A tyrosine on a loop of the ascorbate-specific PTS system EIIA component lay between the two helices of an 85-residue minibinder, touched by both. Around it, the target offered a largely hydrophobic surface with charged residues at the rim.

The target sequence: MTDFQAFLPDTSFALDVPAADWRDAIRKAGDRLVASGFTTDAYTDQMIETVEKMGPYIVIAPGLALAHSRPSEAVLGTGLSWVRLSTPVEFGNKANDPVSLVIGLAGRDEQEHLQVMSAIAGALTDAKKTQQLAKAGTPDEVRAILQS

The starting binder: DEEEEKADIEEAKHDIRFMFLFLGWLTRAAAEVVRRAGPGAEDSPEVQFALNIVRNMHKAIIANVKRIFADLRRKRRERRRRGGQ

The binder's first helix laid Phe18, Phe22, Trp25, Leu26 and Ala29 across the site. Its second helix reached from the target's Thr125 to that loop tyrosine, Tyr57, and nearby Met54. All structures and binding effects described here were computed, not measured. Each design was made from, and compared with, the best one so far, called the reference. Substitutions always refer to the binder.

Trp25Val, in the first helix, gave a large predicted gain and became the reference. The tryptophan had spread over Leu114, Met117 and Ser118 on a target helix, whereas valine touched only Met117. Other contacts rearranged: the binder's Phe18 reached target Arg70 and Pro71, and its Met19 reached target Met54, while some packing on target Ile60 and Ala121 was lost. The bulky indole may have kept the rest of the helix from settling.

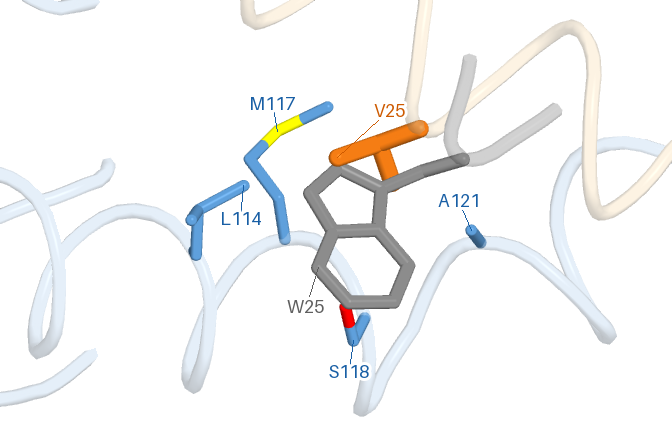
Trp25Val beside target Leu114, Met117, Ser118 and Ala121, with the old side chain in gray, the new one in orange and target residues in blue. These views use one predicted model apiece and draw its polar contacts as dashes; some don't hold up in repeat predictions, and the text doesn't count them.

Ala50Met, in the second helix, ranked far worse. Alanine had sat against the target's Thr125, and with methionine the binder could no longer be placed reliably. A long side chain probably had no room where a methyl group had fitted.

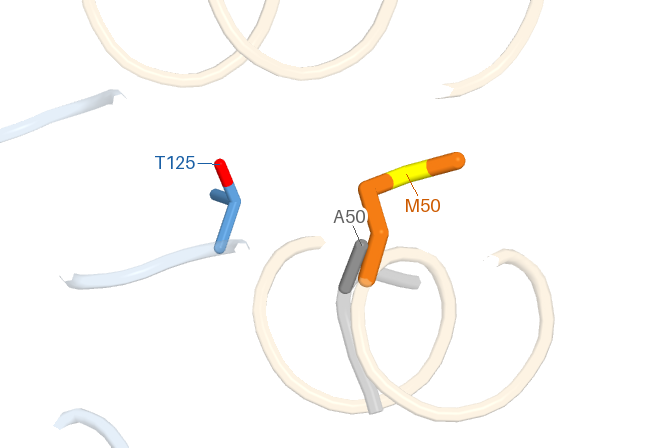
Ala50Met and the target's Thr125.

Ile53Asn, a turn further along, was computed to be strongly unfavorable. Isoleucine had rested on the target's Ile60, Ala61 and Thr125, and asparagine exchanged that packing for a hydrogen bond to the backbone of target Leu124. Taking an amide out of water is costly, and the bond likely could not repay both that cost and the lost hydrophobic contact.

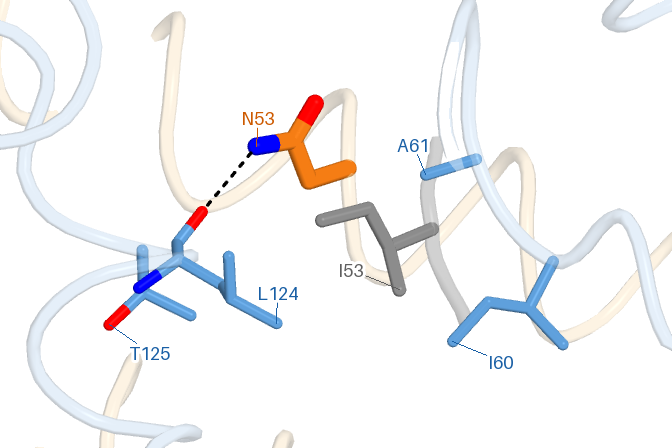
Ile53Asn among target Ile60, Ala61, Leu124 and Thr125.

In the first helix, Ala29Ile brought a large predicted loss. The alanine had faced the target's Ala121 and Thr125, but the isoleucine design yielded no trustworthy arrangement of the complex. Small residues let helices approach closely, and a branched side chain plausibly wedged these apart.

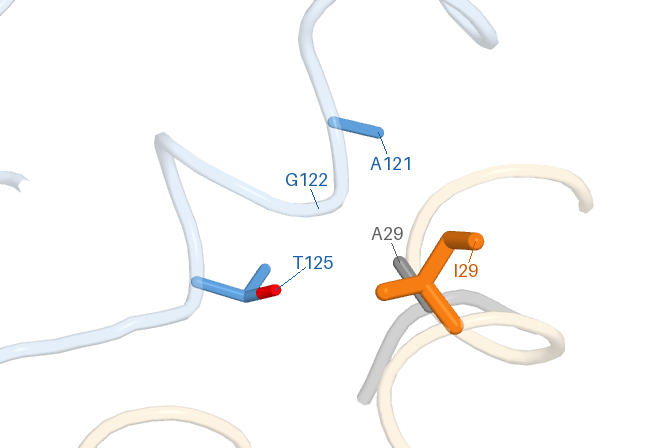
Ala29Ile opposite target Ala121, Gly122 and Thr125.

His14Lys ranked better and was carried forward. Like the histidine, this first-helix lysine lay against the target's Arg70, although it brought a positive charge near another. Elsewhere, binder Asp15 gained contact with target Met54 and binder Met57 with target Ile60, while binder Glu11 lost its salt bridge to target Lys53. The lysine's own contacts did not explain the gain.

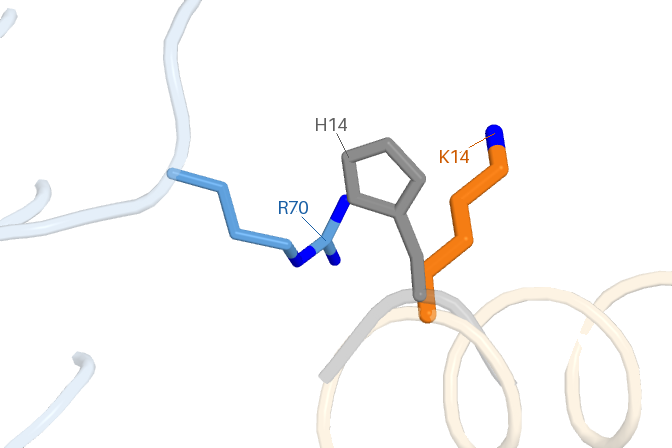
His14Lys next to the target's Arg70.

Glu46Ser left predicted binding about the same, so the reference stood. The glutamate, in the second helix, had only grazed the target's Lys128, and serine made no lasting contact. Such a loose, peripheral charge pair seemed to be worth little.

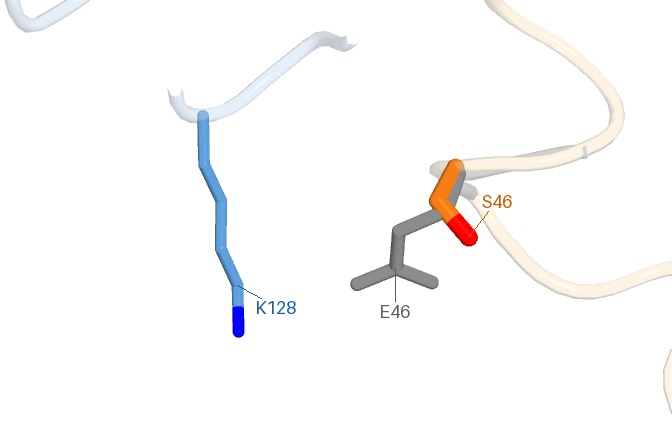
Glu46Ser with the target's Lys128.

Arg17Tyr, in the first helix, ranked level with the reference and was not kept. Arginine had formed a salt bridge with the target's Glu110. Tyrosine hydrogen-bonded to the same glutamate and leaned against it, which suggested either an even trade or a contact of little importance.

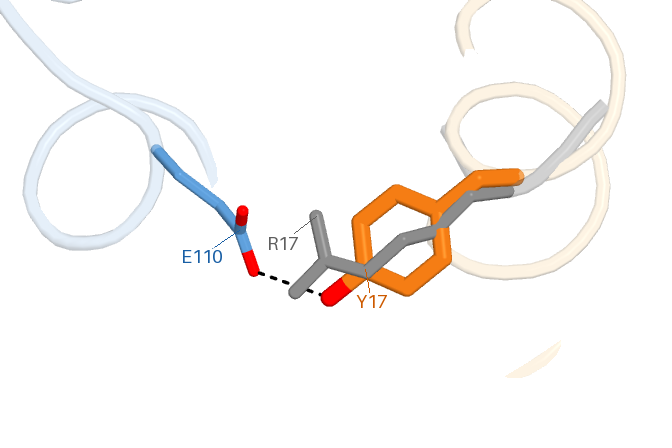
Arg17Tyr near the target's Glu110.

Met19Tyr/Met57Tyr/Asn64Met, spanning both helices, was predicted to impair binding. All the new side chains touched the target's Tyr57, with the binder's Tyr19 also hydrogen-bonding to it. In exchange, position 19 stopped packing against target Met54, position 64 lost its hydrogen bond to that residue's backbone, and binder Asp15 lost a salt bridge to target Lys53. The added bulk may have crowded the loop, though no single substitution could be blamed.

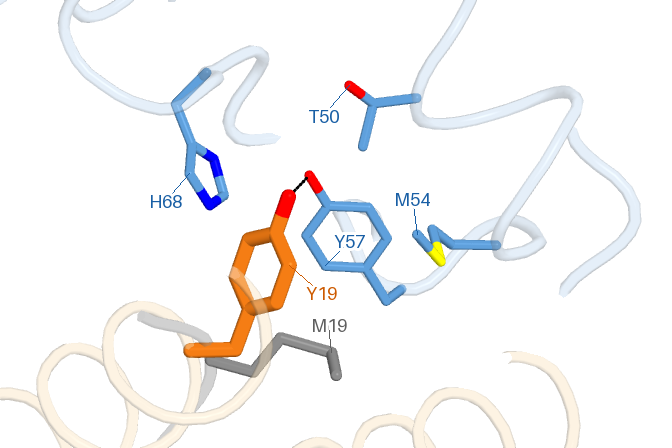
Met19Tyr with target Thr50, Met54, Tyr57 and His68.

Glu11Asp/Ile53Leu/Ala60Leu ranked worse. In the first helix, Asp11 kept the salt bridge to target Arg70 and added one to Lys53. In the second, Leu53 held on to target Thr125 while trading Ala61 for Ile60 and Leu124. The binder's Ala60 had fitted against target Tyr57, but leucine there only brushed it and the surrounding residues. Poorer shape matching could have outweighed the extra salt bridge, but the substitutions were not tested separately.

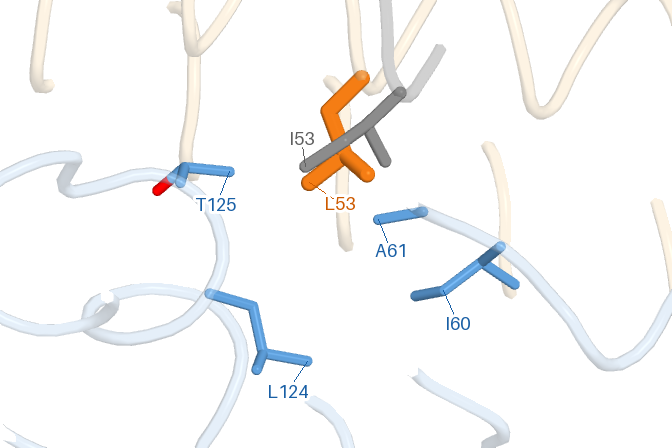
Ile53Leu among target Ile60, Ala61, Leu124 and Thr125.

Arg17Val was computed to be neutral, leaving the reference unchanged. Valine gave up the salt bridge to the target's Glu110 and found no stable partner in its place. Together with the tyrosine result, this implied that the bridge contributed little, as is common for charge pairs exposed to water.

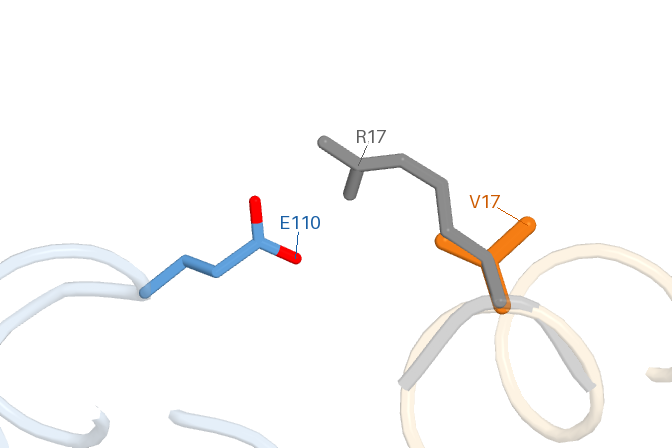
Arg17Val near the target's Glu110.

Lys14Ala/Asp15Ser/Ala29Glu, all in the first helix, produced a predicted loss. Ala14 no longer reached the target's Arg70. Ser15 touched target Tyr57, replacing the aspartate's salt bridges to Lys53 and Arg70 and its packing on Met54. Glu29 lay against target Ala121 and Gly122 and lost Thr125, and the whole binder shifted. Either the weaker hold around Arg70 or a larger, charged residue at the close approach of position 29 might have been responsible.

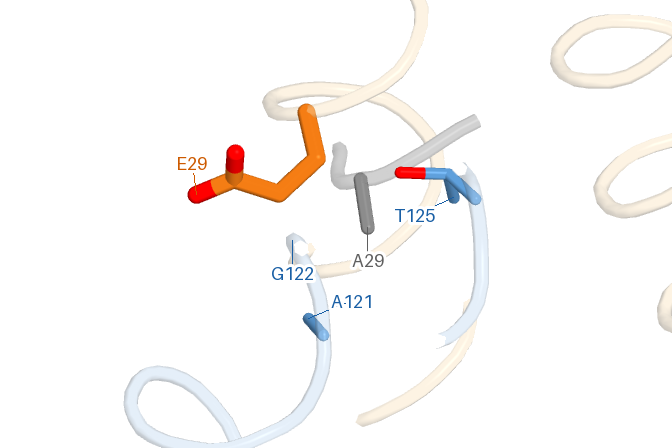
Ala29Glu opposite target Ala121, Gly122 and Thr125.

Met57Thr, in the second helix, was predicted to improve binding and joined the reference. Methionine had pressed on the target's Ile60, while threonine only skimmed Ile60 and Tyr57. Its neighbors did more, however: the binder's Phe22 now met both of those target residues, and its Ile61 met Tyr57. As at position 25, a shorter side chain apparently made room for others to pack.

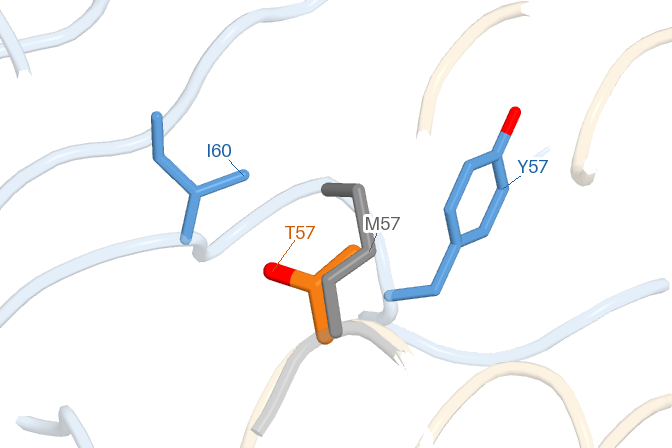
Met57Thr beside the target's Tyr57 and Ile60.

With Asn64Val, further along that helix, the ranking hardly moved and the reference stayed. Valine preserved the packing against the target's Met54 but could not make the asparagine's hydrogen bond to its backbone. The binder's Ile68 also lost touch with Met54. The hydrogen bond therefore appeared dispensable.

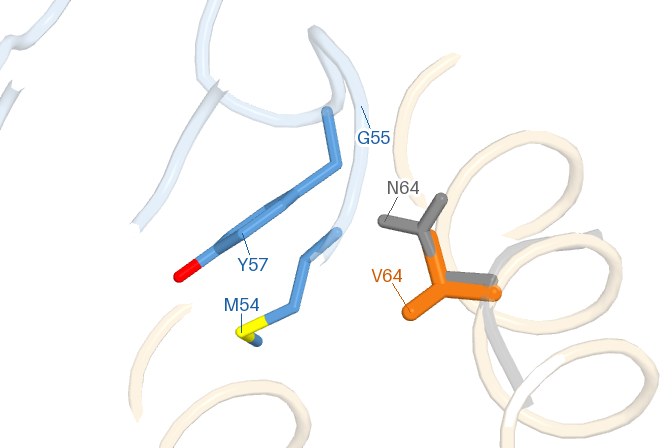
Asn64Val with target Met54, Gly55 and Tyr57.

Ile61Val made no appreciable difference to predicted binding and was set aside. Removing a methyl group reduced this second-helix residue's packing on the target's Tyr57 to a glancing touch, and binder Ile68 again left target Met54. That tolerance suggested the Ile61 contact was not the main source of the gain from Met57Thr.

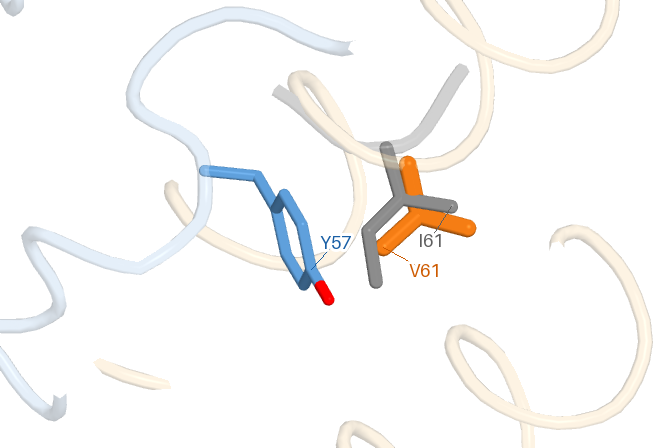
Ile61Val next to the target's Tyr57.

Asp15Asn/Phe49Tyr/Asn64Gly was computed to be favorable, and all three substitutions entered the reference. Asn15 stayed against the target's Met54 and replaced salt bridges to Lys53 and Arg70 with a hydrogen bond to Arg70. In the second helix, Tyr49 retained the ring's contacts with target Thr125, Asp126, Ala127 and Thr130 and added a hydrogen bond to Thr130. Gly64 scarcely reached target Met54. Adding a polar bond without sacrificing packing was a plausible benefit of the tyrosine, but the gain could be assigned only to the set.

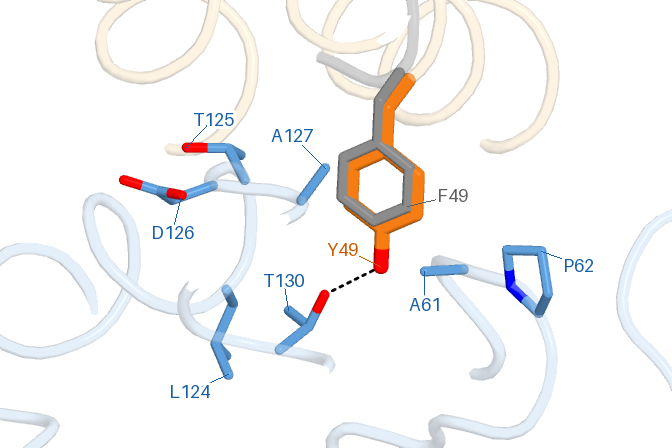
Phe49Tyr with target residues including Thr125, Asp126, Ala127 and Thr130.

Asn15Ile/Tyr49Asp/Arg67Tyr ranked far worse. In the reference, Asn15 had bonded to target Arg70, Tyr49 had covered the patch around target Thr125, and Arg67 had bonded to the backbone of target Glu52 while resting on Met54 and Gly55. The new complex was too uncertain for its contacts to be read. Replacing a packed ring with a short, charged aspartate was a likely cost, though the other substitutions also removed hydrogen-bonding groups or changed their reach.

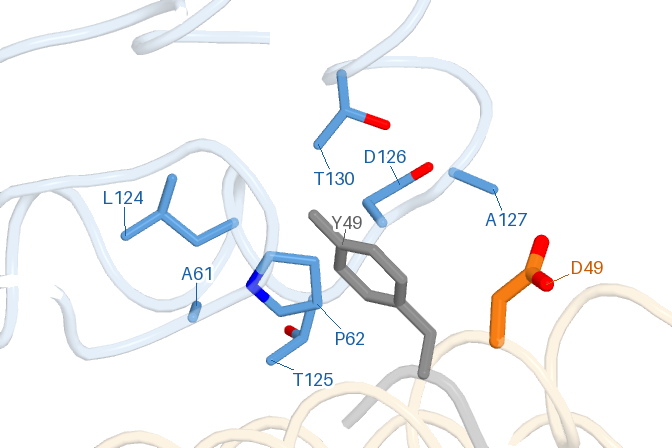
Tyr49Asp with target residues including Thr125, Asp126, Ala127 and Thr130.

For Lys14Thr/Phe22His/Gly64Ile, the result was a predicted loss. Thr14 still touched target Arg70, and Ile64 packed against target Met54 and Tyr57. At the center of the interface, His22 kept contact with target His68 and Met117 and hydrogen-bonded to His68 and His113, but it lacked the phenylalanine's contacts with Tyr57, Ile60 and Leu66. This pocket may prefer a nonpolar ring to polar bonds, although no design isolated that change.

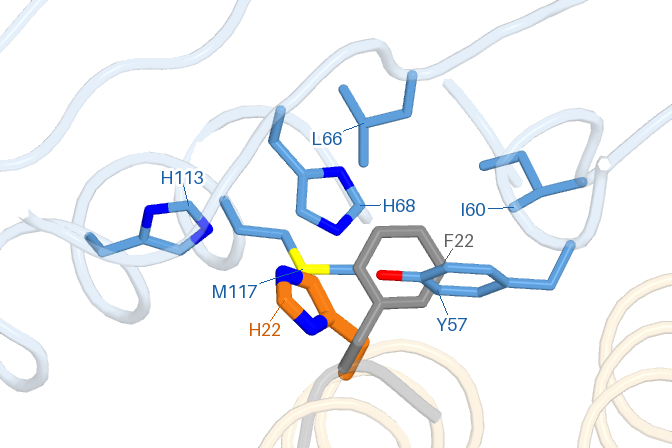
Phe22His among target Tyr57, Ile60, Leu66, His68, His113 and Met117.

Phe18Asn/Gly64Phe/Arg67Val was predicted to impair binding severely. Phe18 had nestled among the target's His68, Arg70, Pro71 and His113, while Gly64 and Arg67 had faced the region of target Met54. No dependable binding geometry emerged after the change. Losing the ring at 18, adding bulk at 64 and removing the arginine's backbone bond could each have contributed.

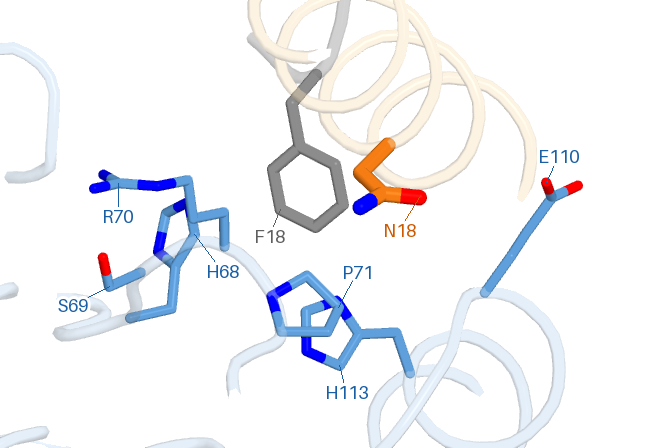
Phe18Asn with target His68, Ser69, Arg70, Pro71, Glu110 and His113.

The best design overall carried His14Lys/Asp15Asn/Trp25Val/Phe49Tyr/Met57Thr/Asn64Gly. It ranked far better than the start, and its interface was predicted with confidence.

Its sequence: DEEEEKADIEEAKKNIRFMFLFLGVLTRAAAEVVRRAGPGAEDSPEVQYALNIVRNTHKAIIAGVKRIFADLRRKRRERRRRGGQ

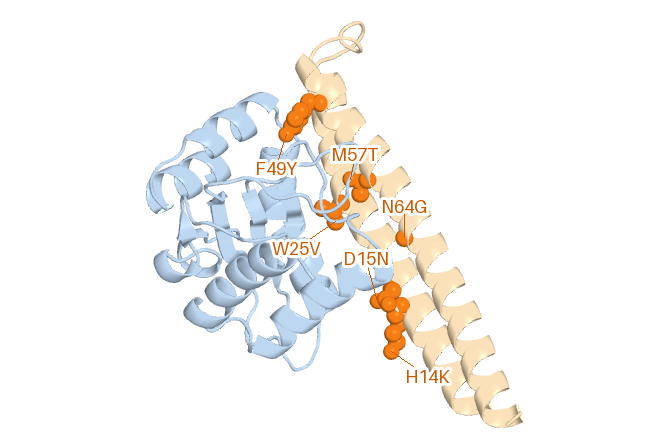
The whole final complex, with the target in pale blue, the binder in pale orange and side chains that differ from the start as orange spheres.

Against this target, the predictions favored a hydrophobic face carried by the binder's Phe18, Phe22, Tyr49 and Ile53. That meant nonpolar rings at 18 and 22 around target His68, an aromatic ring at 49 that could also hydrogen-bond to target Thr130, and a branched hydrophobic residue at 53 between target Ile60 and Thr125. Of these positions, only 53 was changed alone, so the case for the rings rested on their contacts and on combined substitutions.

Between those anchors, the predictions favored compact side chains: valine at 25, threonine at 57, and alanine at 29 and 50, where the binder passed close to target Thr125. At the rim, lysine was preferred to histidine at 14, while positions 17, 46, 61 and 64 tolerated the single substitutions tried. The clearest things to avoid were bulk at 25, 29 or 50 and a polar residue at 53, followed by polar replacements for the aromatic anchors, even ones that offered new hydrogen bonds.